Researcher: The target is the type IV pilus assembly protein PilZ from Eubacteriales.

Target sequence: MRKRTFMRVNVNWSVEMESMLDRKKVTGVKVLTFSNAGLSFRCDKEIQVGESFVIDLPFASIPISVVRRLDDRYGALFLNISLEEIELIKENLYKDDGGSILMEAISQF

Starting binder: MSFTVKNPQLFIAIAMIVLMLAYEQGRKIEDVTFLVGGKKVTAREFMEIIREKRPKAYEAFRQFLEALEAAEEEDEQ

In silico complex, binder last:
Amino acid sequence: MRKRTFMRVNVNWSVEMESMLDRKKVTGVKVLTFSNAGLSFRCDKEIQVGESFVIDLPFASIPISVVRRLDDRYGALFLNISLEEIELIKENLYKDDGGSILMEAISQF
Amino acid sequence: MSFTVKNPQLFIAIAMIVLMLAYEQGRKIEDVTFLVGGKKVTAREFMEIIREKRPKAYEAFRQFLEALEAAEEEDEQ
């Protein structure tokens, strides 16, 4: 196993998100990093820690909860992908012989 | 034991997470495979399926995969 403890991929996705509380749209959101547990984004509108949104990524609409703020940059966790699911994936990856991970997609992919 | 994604809206996101976790565990990205419509495919082959079926998602996945592969290449040097 590598010594890395956390991987964040730098990205540059301009997106919108929608408040889960009042359904209002937030535009001008730029996703800066994407990781196995969440993402970070920049936004000019003031967001409070603890707020939840559905963020419309190019490949999926994902519910997130904001957990950190520094100036106009925010860190958020995925709400529909639990830490328990992440640990199950890790266990399957660790146990796989020969490095194959089988994921099944339904036909509507 | 395999992990099955039932929500097609999440399949690409979960695939990205699987690839990141495999990388964190020291596995080669080229050795990760996905079962798509009964066919076993690599991440690059999966990307071509995305290009055909979900072109708006393709650019995001390509950027992600290239960044992950670049990180893998740096580690080998």

All structures and outcomes here are computational predictions, not measurements.

Is Q25K + K40R an improvement or a regression for the binder?

Modeller: Neither; it is predicted to perform on par, so the starting design remains the incumbent. In the binder's first helix, K25 gives up glutamine's hydrogen bond to the backbone of target K90 but lies against L93 and Y94. In the third strand, R40 still touches target L102 and adds a hydrogen bond to S100.

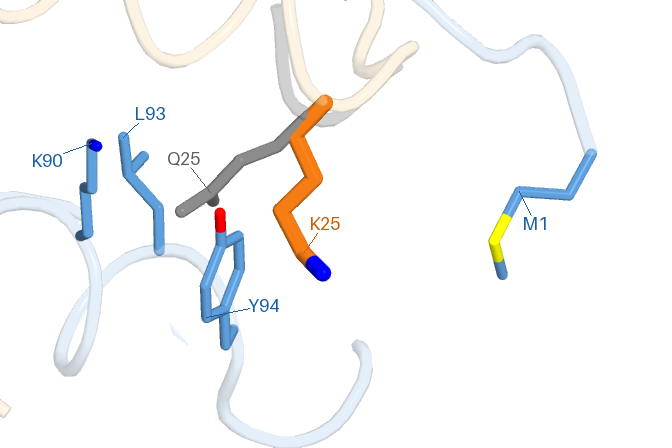
Q25K near target K90, L93 and Y94, with the old side chain gray, the new one orange and target residues blue. These views use one predicted model apiece and draw its polar contacts as dashes; the text counts only contacts that most of the models share.

Researcher: Is P8V + A15M + R27I an upgrade?

Modeller: No, a large predicted downgrade. The binder's loop residue R27 hydrogen-bonds to the backbone of target L93 and D96, which isoleucine's side chain cannot do. In the first helix, V8 gains contact with target I106 and Q108, while M15 only grazes M103. The blame can't be assigned to one edit.

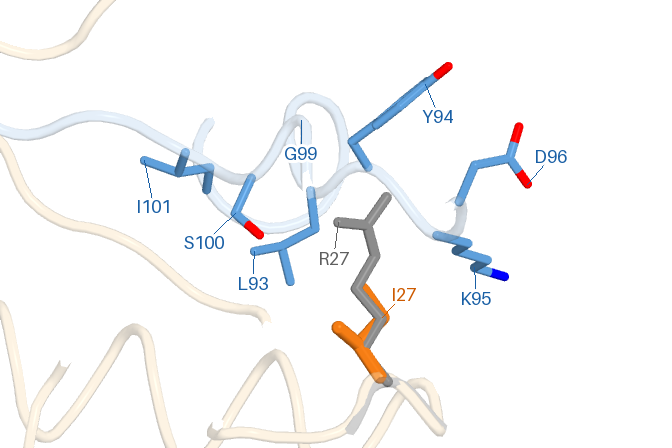
R27I beside target L93, K95 and D96.

Researcher: Would L10F + I17A + I49V bind better or worse?

Modeller: Far worse, by prediction, with no reliable placement on the target. In the incumbent's first helix, L10 hardly reaches the target, while I17 rests on target N36 and I81. I49, in the second helix, touches target F109. Shrinking both isoleucines may leave gaps, but that is an inference.

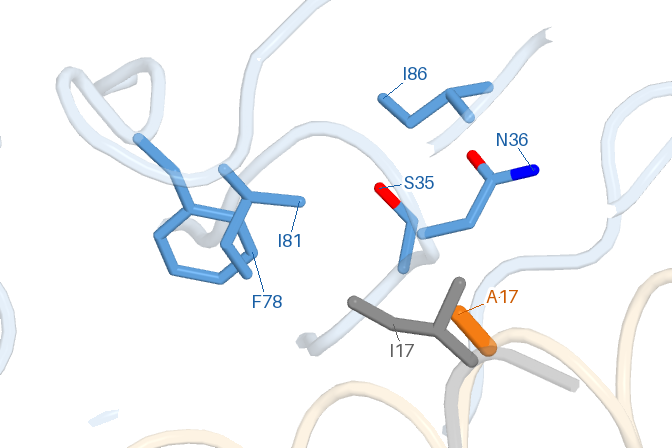
I17A with target N36, F78 and I81.

Researcher: Does F3L + K53S + E72M improve on the incumbent?

Modeller: It is predicted to perform on par. In the first strand, L3 leans on target M103 instead of I89 and keeps its backbone pairing with L102. S53, in the second helix, loses a marginal contact with target F109. Position 72, in the third helix, has no lasting contact either way.

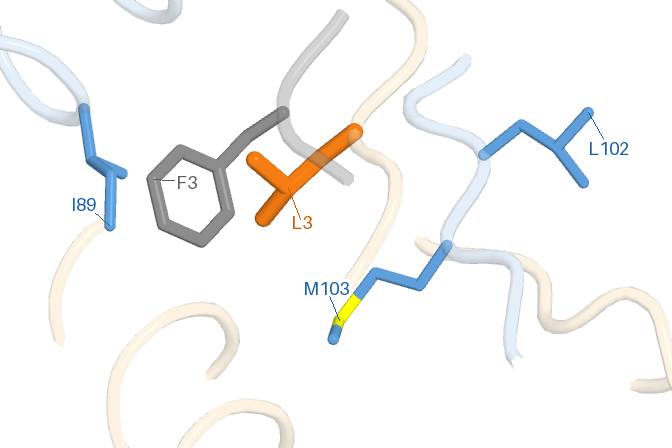
F3L near target I89, L102 and M103.

Researcher: Is A13Q + A71K an upgrade?

Modeller: Yes, a predicted upgrade, and it becomes the incumbent. In the first helix, A13 touched target F59, whereas Q13 reaches I62 and hydrogen-bonds to N80. In the third helix, K71 lies against target M7, which alanine scarcely reached. The added reach may help, though neither edit can be credited alone.

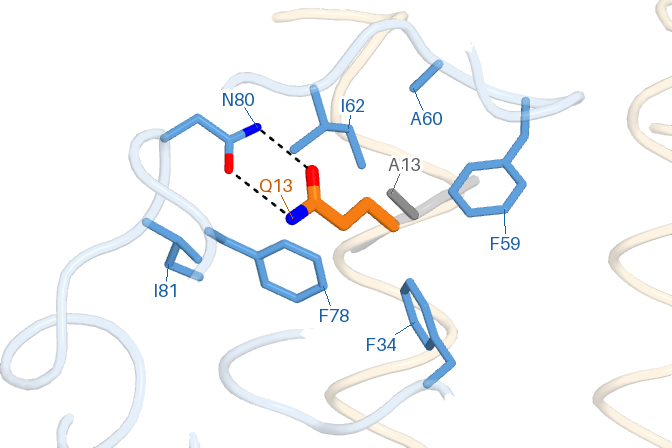
A13Q among target F59, I62 and N80.

Researcher: Would A67N bind better or worse?

Modeller: Better, in the prediction, so it is carried forward. Alanine at this third-helix position only brushed target V9 and N10. Asparagine's amide hydrogen-bonds to the backbone of N10, plausibly satisfying an exposed polar group on that target strand.

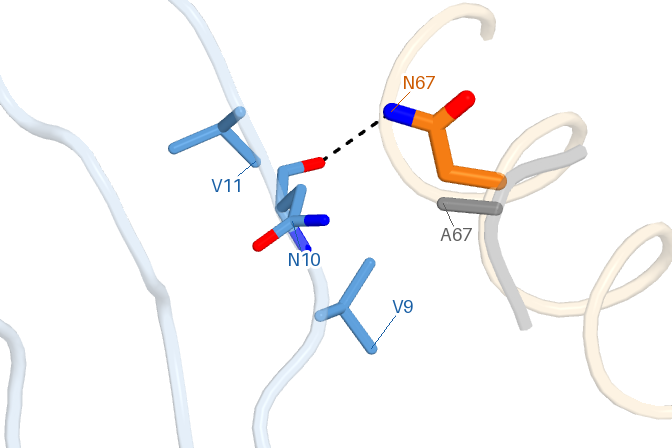
A67N alongside target V9, N10 and V11.

Researcher: Is I14V an improvement or a regression?

Modeller: A predicted regression. I14, in the first helix, sits against target M103. Valine, one carbon smaller, loses that contact and only skims I89. This hydrophobic patch seems to need the longer side chain.

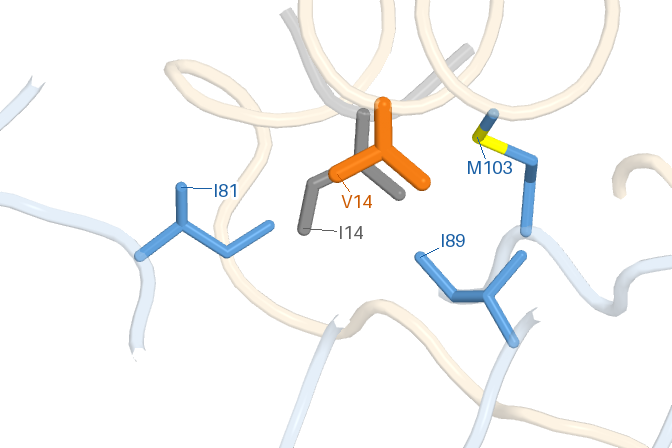
I14V near target I81, I89 and M103.

Researcher: Is L10R + M20I + R27K an upgrade?

Modeller: Yes, a predicted upgrade, and all three edits join the incumbent. In the first helix, L10 hardly touched target N80, but R10 hydrogen-bonds to its backbone and forms a salt bridge with E85. I20 keeps methionine's contacts with target M7, V9, F34 and S35. In the loop, K27 bonds to the backbone of target L93 and D96, where the previous incumbent's arginine held only L93. The new polar links are a plausible explanation, but no edit is isolated.

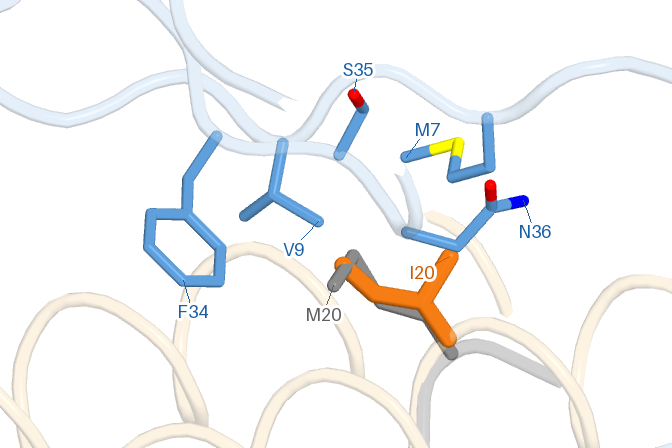
M20I against target M7, V9, F34 and S35.

Researcher: Would M16W + T33A + D75W bind better or worse?

Modeller: It is expected to bind far worse. In the first helix, W16 meets the same target aromatics as methionine, W13, F34 and F59, though its bulk may fit poorly. Loop residue 33 loses its backbone hydrogen bond to target I101. In the third helix, W75 trades a salt bridge with target R2 for contact with R4 and M7. Any of these could contribute.

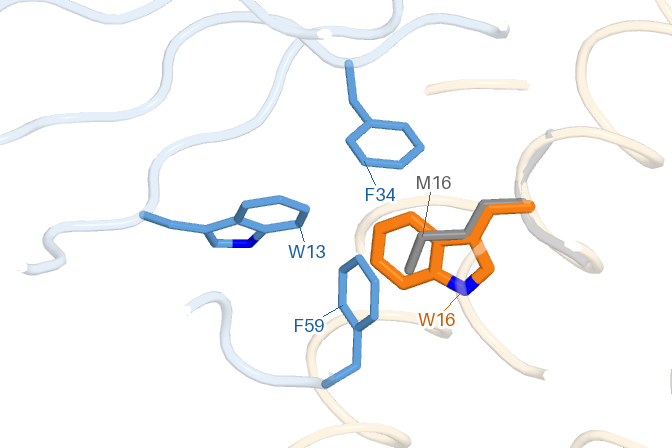
M16W among target W13, F34 and F59.

Researcher: Is F3L + K27Y an improvement or a regression?

Modeller: Neither; the prediction is on par. L3 keeps the strand pairing with target L102 and E104, its side chain moving from L88 and M103 to I89. Y27 drops lysine's hydrogen bonds and rests on target L93 and Y94. Those bonds therefore look dispensable here, which cautions against blaming their loss for the result with R27I.

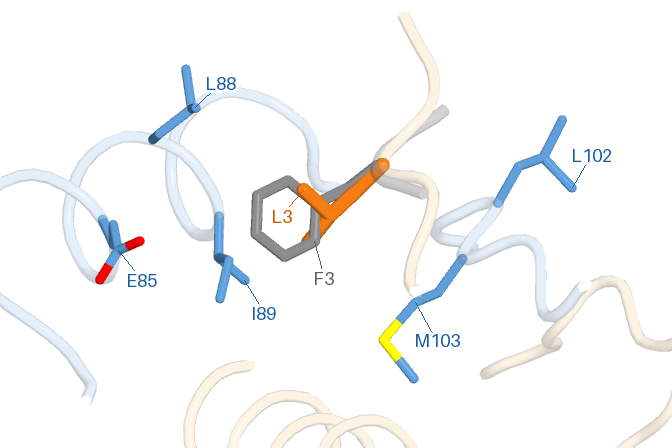
F3L near target L88, I89 and M103.

Researcher: Is Q13L + K71A an upgrade?

Modeller: No, more of a predicted sidegrade. L13 loses the hydrogen bond to target N80 but nestles among F34, F59, I62, F78 and I81. A71 largely lets go of target M7. Hydrophobic packing at 13 may make up for the lost contacts.

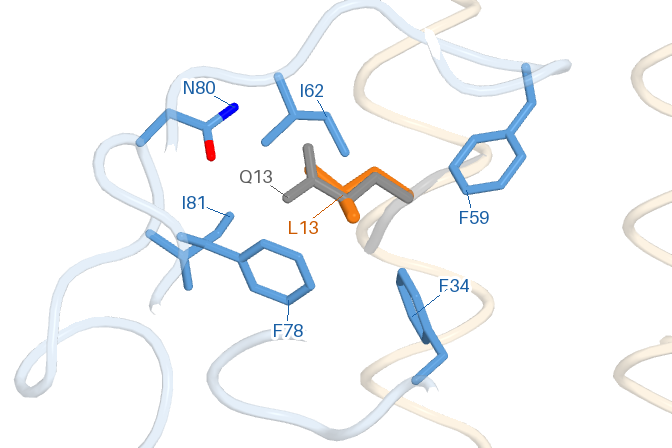
Q13L surrounded by target F34, F59, I62, F78, N80 and I81.

Researcher: Would A15M alone bind better or worse?

Modeller: About the same, by prediction. Methionine reaches from the first helix to target M103, which alanine only grazed, but the contact brings no clear gain. This suggests that P8V or R27I mattered more in the earlier candidate containing A15M, although the background has changed.

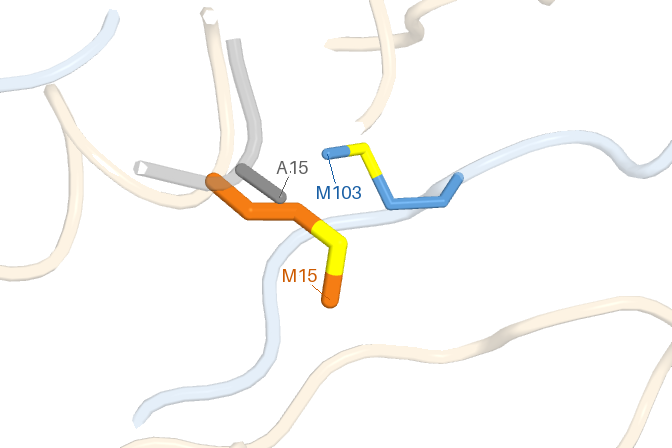
A15M next to target M103.

Researcher: Is Y23L + L35N an improvement or a regression?

Modeller: Neither; it is modelled as on par. In the first helix, L23 touches target M7 as tyrosine did. In the second strand, residue 35 shifts its backbone bonds from target M103 and A105 to I101 and M103. Strand pairing uses main-chain atoms, which may explain why a polar side chain is tolerated.

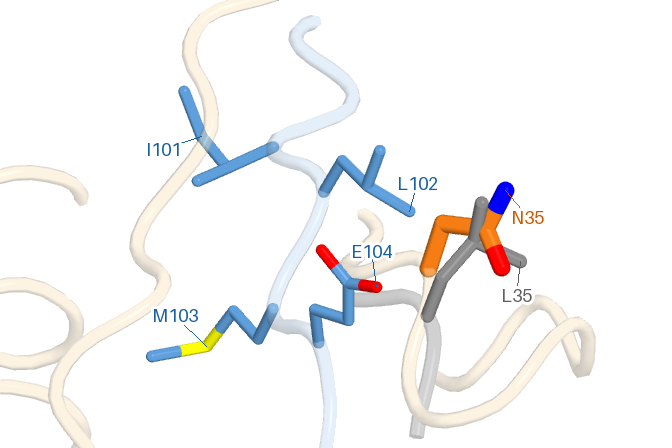
L35N along target I101, L102, M103 and E104.

Researcher: Is L21R + Y23W + E72A an upgrade?

Modeller: No, a predicted downgrade. In the first helix, L21 fits against target N36, I89 and K90. Arginine gains a salt bridge with E87 but leaves I89 and brings positive charge close to K90. W23 keeps target M7 and adds R4, while position 72 stays clear of the target. I suspect the charge at 21, though it isn't isolated.

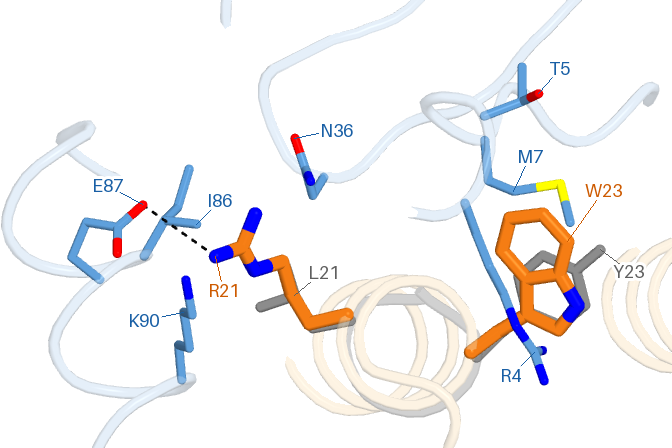
L21R and Y23W with target R4, M7, N36, E87 and K90.

Researcher: Would F11L bind better or worse?

Modeller: Neither; the predicted binding is about the same. In the first helix, leucine retains contact with target M103, A105 and F109, exchanging E104 for I106. Hydrophobic bulk seems sufficient there, even without a ring.

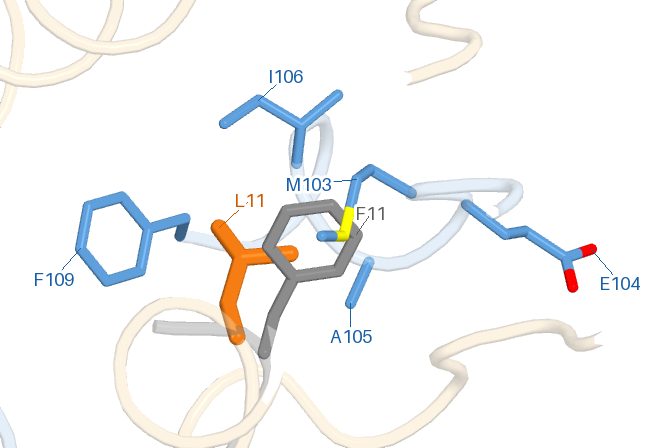
F11L against target M103, A105, I106 and F109.

Researcher: Is K53Y an improvement or a regression?

Modeller: Neither; it is predicted to match the incumbent. From the second helix, tyrosine touches target F109 as lysine did and adds I106. Meanwhile, the binder's first strand loses contact with target M103, which may offset the gain.

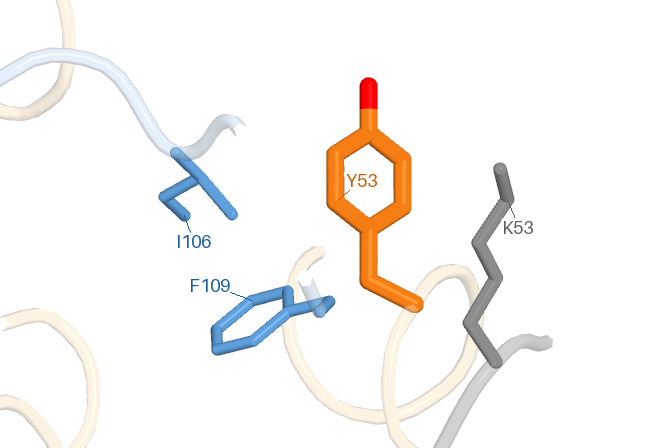
K53Y beside target I106 and F109.

Researcher: Is F34K + V36M an upgrade?

Modeller: No, a large predicted downgrade, with no dependable bound arrangement. In the incumbent's second strand, F34 covers target I101 and M103, and V36 touches F109. Lysine would put a charge on a hydrophobic surface, and methionine might crowd its neighbours, but both explanations are inferences.

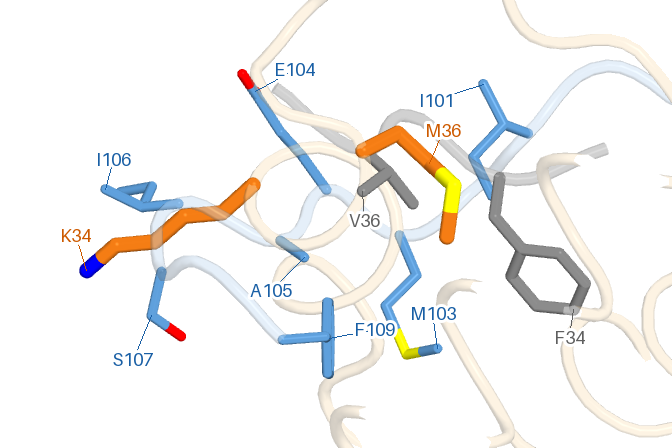
V36M and F34K laid onto the earlier design's pose, near target I101, M103 and F109.

Researcher: Which design is best overall?

Modeller: The incumbent, carrying L10R + A13Q + M20I + R27K + A67N + A71K. It is predicted to bind far better than the starting design, with a confidently modelled interface.

Final binder: MSFTVKNPQRFIQIAMIVLILAYEQGKKIEDVTFLVGGKKVTAREFMEIIREKRPKAYEAFRQFLENLEAKEEEDEQ

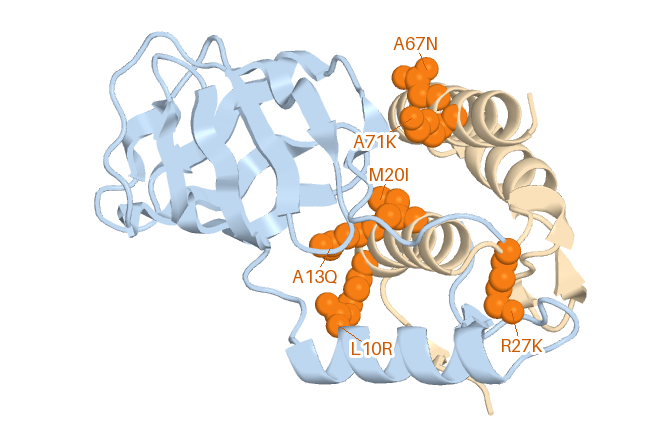
The final complex, with the target pale blue, the binder pale orange and side chains that differ from the start as orange spheres.

Researcher: What does this target want from a binder?

Modeller: The predictions favor a hydrophobic first helix, with binder I14 on target M103, M16 among W13, F34 and F59, I17 against N36 and F78, I20 over M7 and V9, and L21 against I89. The binder's strands pair with the backbone of target I101 to A105, while binder F34 covers I101 and M103, and V36 meets F109. Leucine can replace phenylalanine at binder positions 3 and 11.

Around that core, they favor polar side chains that reach a partner: binder N67 to the backbone of target N10 and, with less certain individual credit, R10 to target E85. Binder position 13 accepts glutamine or leucine, and 27 accepts lysine or tyrosine. Extra contact at 15 or 53 brings no clear benefit.

They argue against shortening binder I14. On the weaker evidence of combined edits, they also discourage shrinking I17, enlarging M16, placing positive charge at 21 or 34, and removing the salt bridge between binder D75 and target R2.